# Editing an antibody Fv against a Phycisphaerae tetratricopeptide repeat protein

Target, a tetratricopeptide repeat protein from Phycisphaerae: MSNASDRLTKLQAMLERQPGDTFTLYAIGLEYKKAGDHERAIEHLDKVIQFDPGYCYAYYQKGQILETVGDIDAAKTVYQAGIASARAKGDAHALSELQGALQMIE

Starting Fv, numbered sequentially along each chain: VH: EVQLQQSGAELVRPGASVKLSCKASGYTFTSFSMHWVKQTPVHGLEWIGAIKPKDGKTVYNQKFKGKATLTADISSTTAYMELRSLTSEDSAVYFCISHFSPLGLDYWGQGTTLTVSS VL: DIVMTQSPSSLAVSAGEKVTLSCKSSQSVLDSELKENFLAWYQQKPGLSPTLLIYWVDMQFSGVPDRFTGSGSGTDFTLTITSVQAEDLAVYYCKQYLKKHTFGGGTKLEIK

Here is the predicted structure of the unmutated complex.
Amino acid sequence: MSNASDRLTKLQAMLERQPGDTFTLYAIGLEYKKAGDHERAIEHLDKVIQFDPGYCYAYYQKGQILETVGDIDAAKTVYQAGIASARAKGDAHALSELQGALQMIE
Amino acid sequence: EVQLQQSGAELVRPGASVKLSCKASGYTFTSFSMHWVKQTPVHGLEWIGAIKPKDGKTVYNQKFKGKATLTADISSTTAYMELRSLTSEDSAVYFCISHFSPLGLDYWGQGTTLTVSS
Amino acid sequence: DIVMTQSPSSLAVSAGEKVTLSCKSSQSVLDSELKENFLAWYQQKPGLSPTLLIYWVDMQFSGVPDRFTGSGSGTDFTLTITSVQAEDLAVYYCKQYLKKHTFGGGTKLEIK
Repeated sequence: MSNASDRLTKLQAMLERQPGDTFTLYAIGLEYKKAGDHERAIEHLDKVIQFDPGYCYAYYQKGQILETVGDIDAAKTVYQAGIASARAKGDAHALSELQGALQMIE
Repeated sequence: EVQLQQSGAELVRPGASVKLSCKASGYTFTSFSMHWVKQTPVHGLEWIGAIKPKDGKTVYNQKFKGKATLTADISSTTAYMELRSLTSEDSAVYFCISHFSPLGLDYWGQGTTLTVSS
Repeated sequence: DIVMTQSPSSLAVSAGEKVTLSCKSSQSVLDSELKENFLAWYQQKPGLSPTLLIYWVDMQFSGVPDRFTGSGSGTDFTLTITSVQAEDLAVYYCKQYLKKHTFGGGTKLEIK
């Protein structure tokens, strides 16, 4: 929808004011995912992980995109990294989601 | 990642004051405003007010002006709410909420039960 | 003050069913600068604090399952759960955060 590119502009302006804000980076990544721009979606999710390796759902979303583009080996690797992150944080909900996603492609 | 740890349950007498605390971790404390909400079966969720830890500015729901006082300590990443002149109407669960505007992201503490008994 | 009205007050459904929850505001919740409606949805499971599901009407918060979607415009907003699961047993609240935050009265969802 036309509203999607308008939201990206708003989110990018917010990021300029607070560079490295992982919440805004994640939101931008999801907007690119919705738009089908998988490369830019992964780019922003990678920045989320770089700034906060404990952001468990960034691994989940990256894995989902990698499945969509057919890179199953990369998706498995990313889900495994997310599982390790969720265990280190004690995030049982994220752990369950990442384990379920990995099982679906094994 | 974001954690808000609230102080424990309180049992107090009418007329007293109480100061509830909310210890924040896992994010930059000055990047979010801290909000407080009251929950009762009768009134549901009621917003009390907010404080910006960076500059200490507050805004209150008119219903709670004179009842609640919000403060924050950046060095300890802790927000406080003082409730004064307690009555049984103040018995509730109180939540602190770390709020990131303008997105509207919220992280909630576990709640503090306050019981005001005569 | 902006009054938020939710309906229904409660409902019970079977697992796998689609549910639609209504939230209506007494006036606009549109931020004039961002041109976004400051409308959020929360889930409160029994004995727990509320957690954010949706912000800006239809933006999913991190970690929220895809089955939760928000929609709406003007003063009429909707939370949809496309395939209800047993773990979705909760009270659901809407909130406006444009002016001095106000919550709706909640909708209790039960699973048969």

All structures and binding changes here come from computational prediction, and none has been measured.

## VL Y55M/W56D

The predicted effect of VL Y55M/W56D is negative. Framework residue VL Y55 only grazes target A27, but W56 in CDR-L2 lies against target R7 and L11 and makes a backbone hydrogen bond with R7. The variant has no reliable placement. Aspartate suits a leucine surface poorly, though either edit could be responsible.

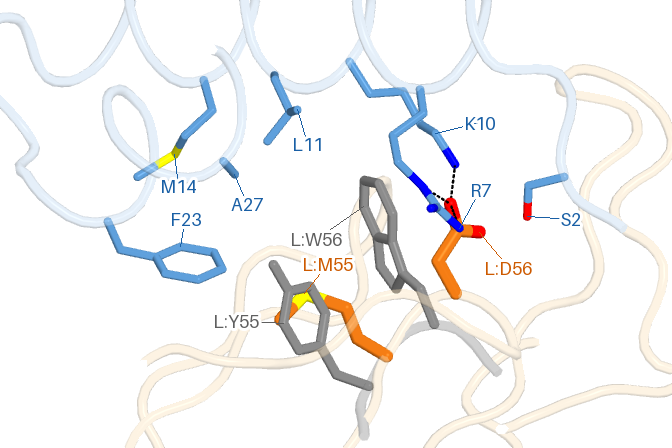
VL Y55M/W56D near target R7, L11 and A27, with old side chains gray, new ones orange and target residues blue. These views use one predicted model apiece and draw its polar contacts as dashes; the description keeps to bonds found in a majority of the models.

## VH F100W

VH F100W also has a negative predicted effect. In CDR-H3, phenylalanine brushes target M14, D21 and T24, whereas tryptophan rests on target Q18. VL L34 gains contact with target M14 and VL F61 with target F23, but VH F32 loses F23. The larger ring may shift the fit.

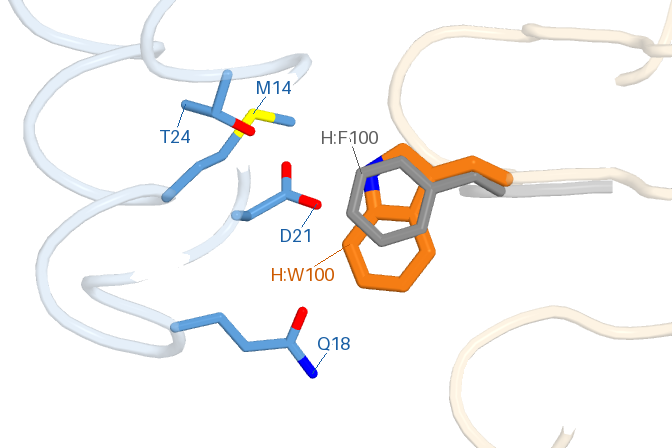
VH F100W beside target M14, Q18, D21 and T24.

## VH F100Y and VL Y55H/D58I

Together, VH F100Y and VL Y55H/D58I are strongly negative in prediction, leaving the binding mode uncertain. Two edits alter marginal contacts, while isoleucine cannot keep the salt bridge from VL D58, in CDR-L2, to target R7. That loss is a plausible cause.

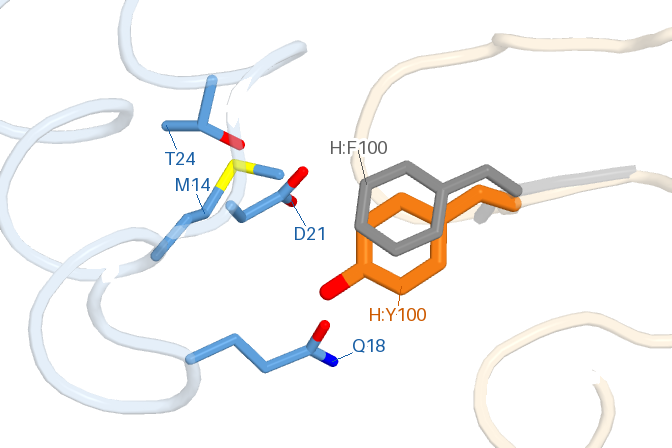
VH F100Y, overlaid on the earlier pose, near target M14, Q18, D21 and T24.

## VH S31N/L103R and VL W56F

With VH S31N/L103R and VL W56F, the predicted effect is strongly negative and no dependable complex emerges. VH S31 in CDR-H1 hardly reaches target Q18. The other edits put a charge where CDR-H3's L103 meets nonpolar target M14 and shrink the ring covering target R7 and L11. Either could be costly.

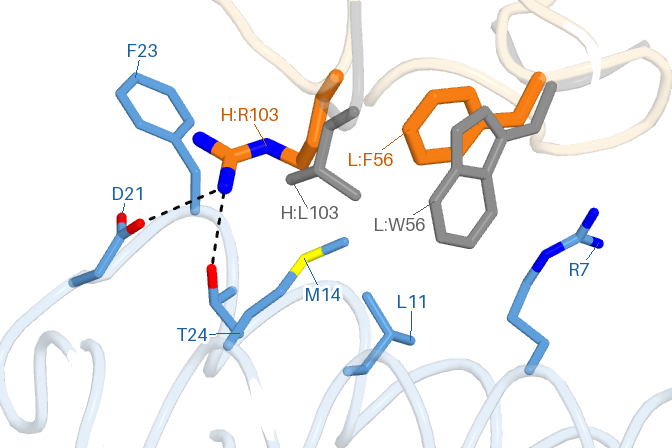
VH L103R and VL W56F near target R7, L11 and M14.

## VH F100L/P102D and VL D58S

VH F100L/P102D with VL D58S has a large negative predicted effect. The model cannot settle on an arrangement. VH P102 sits against target M14, so aspartate adds charge at a hydrophobic contact and probably loosens CDR-H3. Serine also removes the charge paired with target R7.

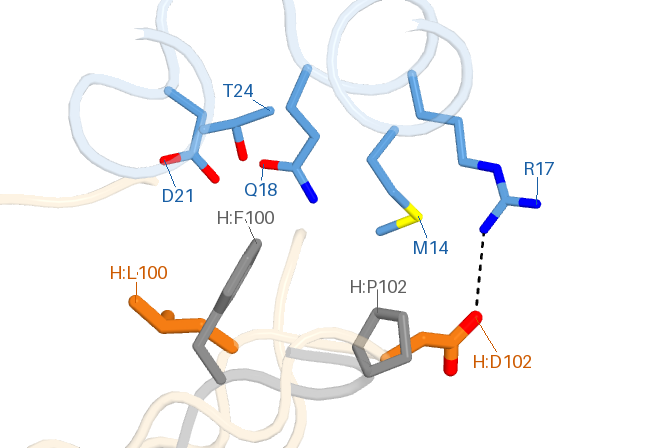
VH F100L/P102D near target M14, Q18 and D21.

## VH F100N and VL E36D/M59N

The predicted effect of VH F100N with VL E36D/M59N is strongly negative, and docking becomes unreliable. VL E36 in CDR-L1 forms salt bridges with target R7 and K10, which a shorter aspartate may not reach. VL M59 in CDR-L2 lies against target R7 and E31, and asparagine offers less nonpolar surface.

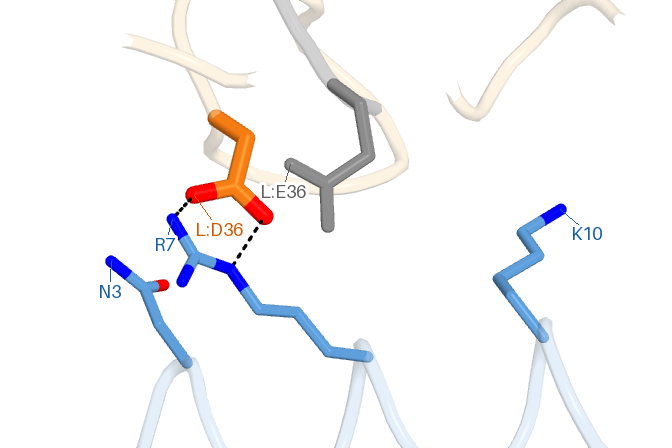
VL E36D beside target R7 and K10.

## VH L103M and VL E36F/M59T

Combining VH L103M and VL E36F/M59T gives a strongly negative prediction, with no credible placement. Methionine keeps the side chain facing target M14 hydrophobic, but phenylalanine forfeits both salt bridges of VL E36, and threonine has less reach than VL M59. The individual costs cannot be separated.

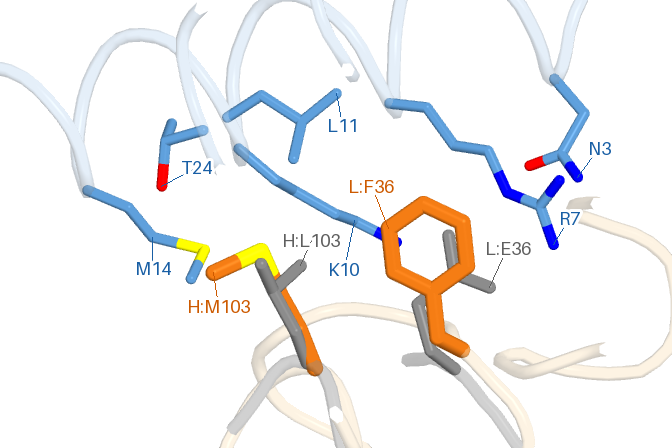
VH L103M and VL E36F, overlaid on the earlier pose, near target R7, K10 and M14.

## VH L103A/L105F

VH L103A/L105F is predicted to be neutral and is not kept. Alanine still touches target M14, while phenylalanine extends this CDR-H3 position's contact from target F23 to L11, M14 and T24 as well. The ring may compensate for the smaller alanine. Elsewhere, VL S62 gains a hydrogen bond to target Y55, and VL K35 loses its backbone bond to target K10.

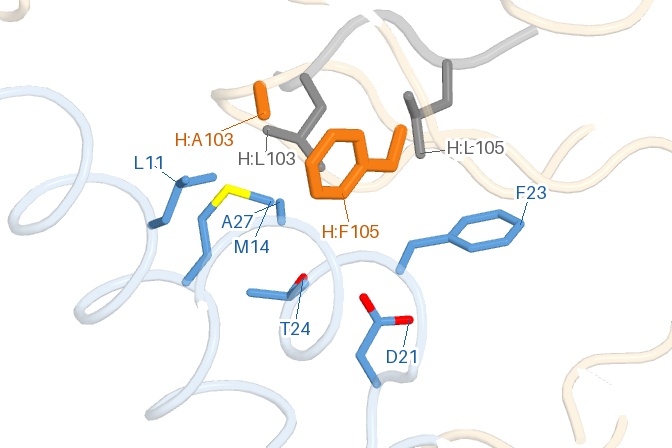
VH L103A/L105F among target L11, M14, F23 and T24.

## VH Y107M and VL E36R

For VH Y107M with VL E36R, the predicted effect is strongly negative and the complex is poorly defined. Methionine replaces a CDR-H3 ring that rests on target F23. Arginine brings positive charge toward target R7 and K10, so repulsion is a likely contributor.

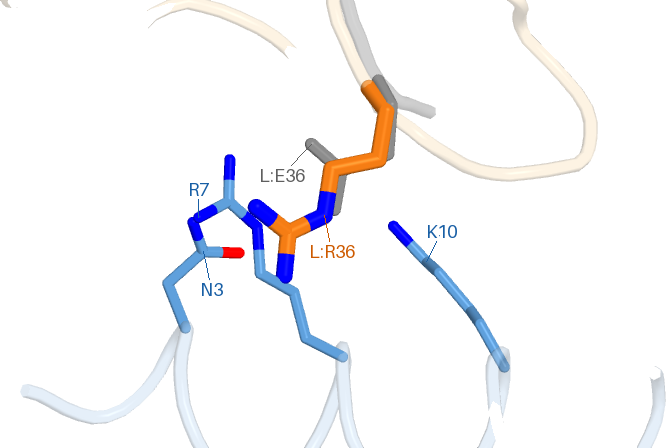
VL E36R, overlaid on the earlier pose, near target R7 and K10.

## VH F100L and VL D58E

VH F100L with VL D58E is strongly negative in prediction, again without a trustworthy structure. Glutamate keeps the charge that pairs with target R7 but adds a carbon. The salt bridge may need aspartate's exact length, although the lost VH ring could also be responsible.

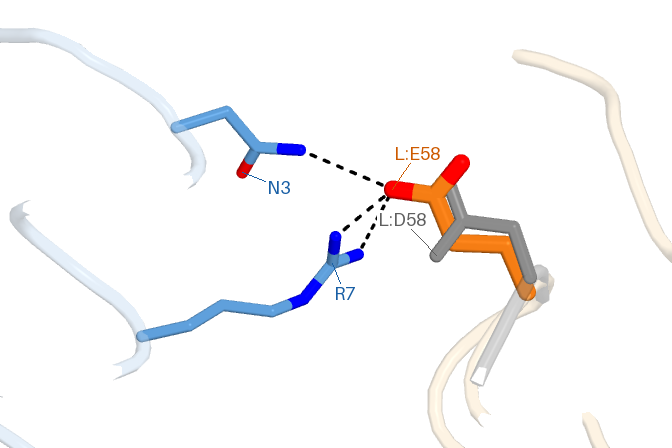
VL D58E near target N3 and R7.

## VH L103V

On its own, VH L103V has a large negative predicted effect, and the model loses confidence in the pose. Leucine lies against target M14. Since alanine was tolerated alongside VH L105F, size may not be the whole explanation. Valine's branching next to the backbone could disturb the loop.

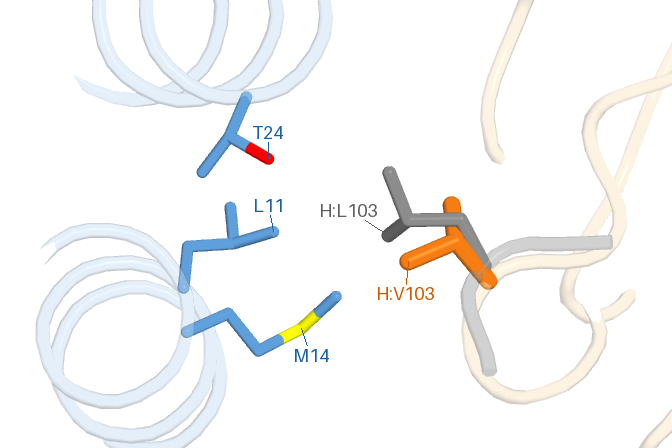
VH L103V, overlaid on the earlier pose, near target L11, M14 and T24.

## VL L34E/K35D

The predicted effect of VL L34E/K35D is neutral, so the current lead stands. Both CDR-L1 positions keep their backbone hydrogen bonds to target K10. Glutamate adds a salt bridge to target R17, and aspartate adds one to K10. These pairs may gain little because water competes for the charges.

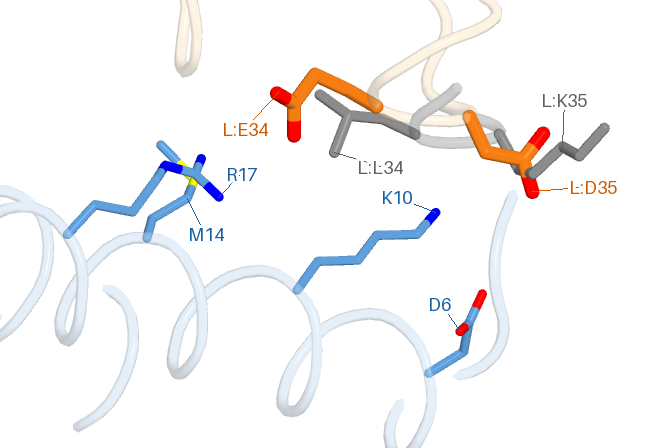
VL L34E/K35D beside target K10 and R17.

## VH Y107F and VL V57T

VH Y107F with VL V57T has a positive predicted effect and becomes the current lead. Phenylalanine keeps the contact with target F23, which VH F100 now joins. VL position 57, in CDR-L2, makes no consistent target contact before or after. Dropping the hydroxyl may suit the nonpolar patch, but neither edit is tested alone.

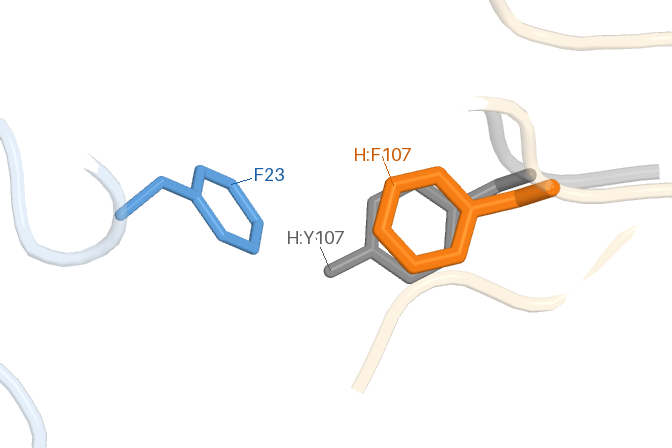
VH Y107F beside target F23.

## VH L105I

The predicted effect of VH L105I is positive, and the edit joins the current lead. Isoleucine rests on target F23 as leucine did, while VH F100 loses its contact there. The contacts do not explain the gain, though different branching may improve the fit.

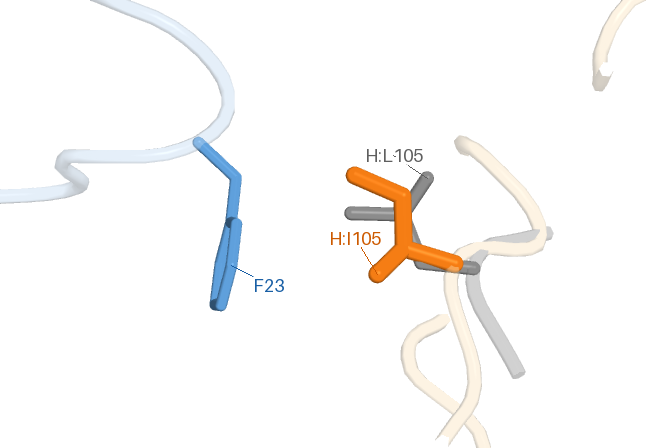
VH L105I beside target F23.

## VL W56E/M59F/S62I

VL W56E/M59F/S62I produces a strongly negative predicted effect and no convincing complex. In the current lead, VL W56 covers target R7, L11 and M14, and VL M59 meets target R7 and A27. VL S62 nestles against target Y26, Y55 and Y57, hydrogen bonding to Y55. The edits swap tryptophan for a charge, add bulk and remove a hydroxyl, all within CDR-L2.

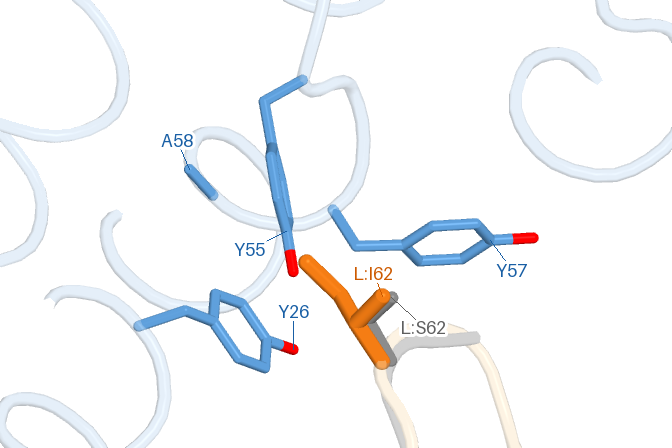
VL S62I, overlaid on the earlier pose, near target Y26, Y55 and Y57.

## VL K35E

VL K35E is neutral in prediction and is not adopted here. The hydrogen bond to target K10 survives the charge reversal, as one made through the backbone can.

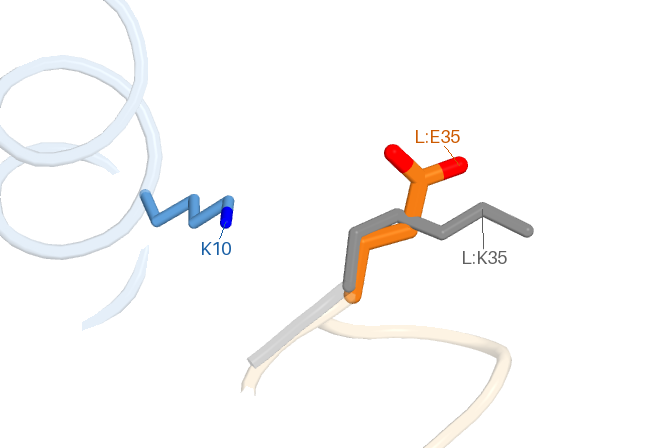
VL K35E beside target K10.

## VH F100K/S101I and VL K35E

For VH F100K/S101I with VL K35E, the predicted effect is positive, and all three edits are kept. Lysine trades phenylalanine's contact with target D21 for a hydrogen bond to target Q18, suggesting that a long polar side chain suits this loop. VH position 101 has no persistent contact either way, and VL E35 retains the backbone bond to target K10. Since VL K35E alone was neutral, the VH pair probably drives the gain, though their shares are unknown.

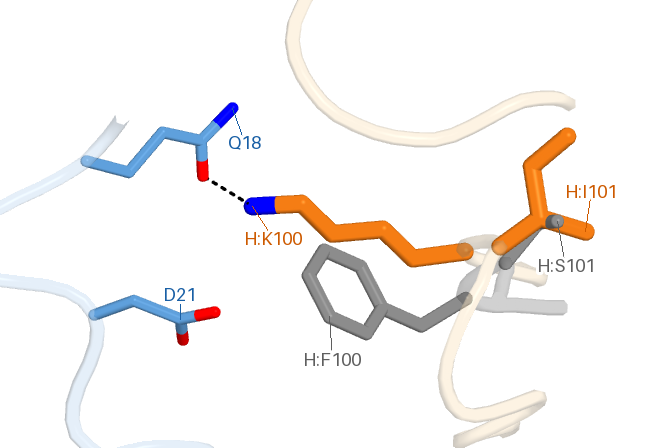
VH F100K/S101I near target Q18 and D21.

## What the predictions favor

The best design carries VH F100K/S101I/L105I/Y107F and VL K35E/V57T. Its interface is confidently modelled, and its predicted binding is far better than the starting design's.

Final Fv: VH: EVQLQQSGAELVRPGASVKLSCKASGYTFTSFSMHWVKQTPVHGLEWIGAIKPKDGKTVYNQKFKGKATLTADISSTTAYMELRSLTSEDSAVYFCISHKIPLGIDFWGQGTTLTVSS VL: DIVMTQSPSSLAVSAGEKVTLSCKSSQSVLDSELEENFLAWYQQKPGLSPTLLIYWTDMQFSGVPDRFTGSGSGTDFTLTITSVQAEDLAVYYCKQYLKKHTFGGGTKLEIK

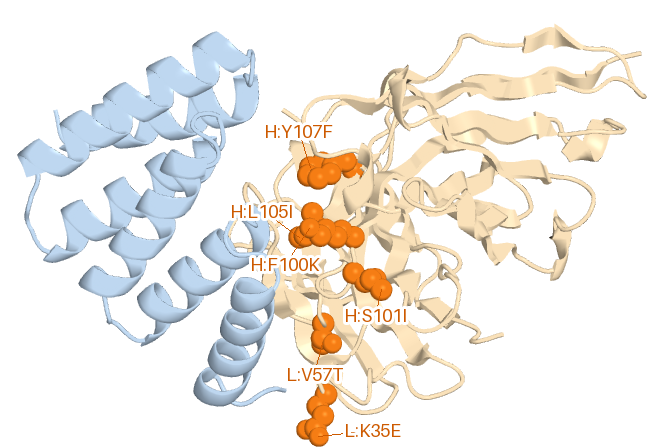
The final complex, with the target pale blue, the binder pale orange and changed side chains as orange spheres.

The predictions favor hydrophobic cover for target M14 and F23, supplied by VH P102, L103, I105 and F107, with VL F61 alongside. At the edge, VH K100 offers a hydrogen bond to target Q18.

Target R7 and K10 appear to want precisely placed acids: VL E36 for both and VL D58 for R7. VL W56 provides a broad ring over target R7, L11 and M14, VL M59 lies along R7, and the small hydroxyl side chain of VL S62 fits beside target Y26 and Y55. VL positions 34 and 35 bond through the backbone and tolerate acids without predicted benefit.

The predictions disfavor VH L103V and F100W, each tested alone. They also caution against charges facing target M14 and against replacing VL E36, W56, D58 or M59, although that evidence comes entirely from combined edits.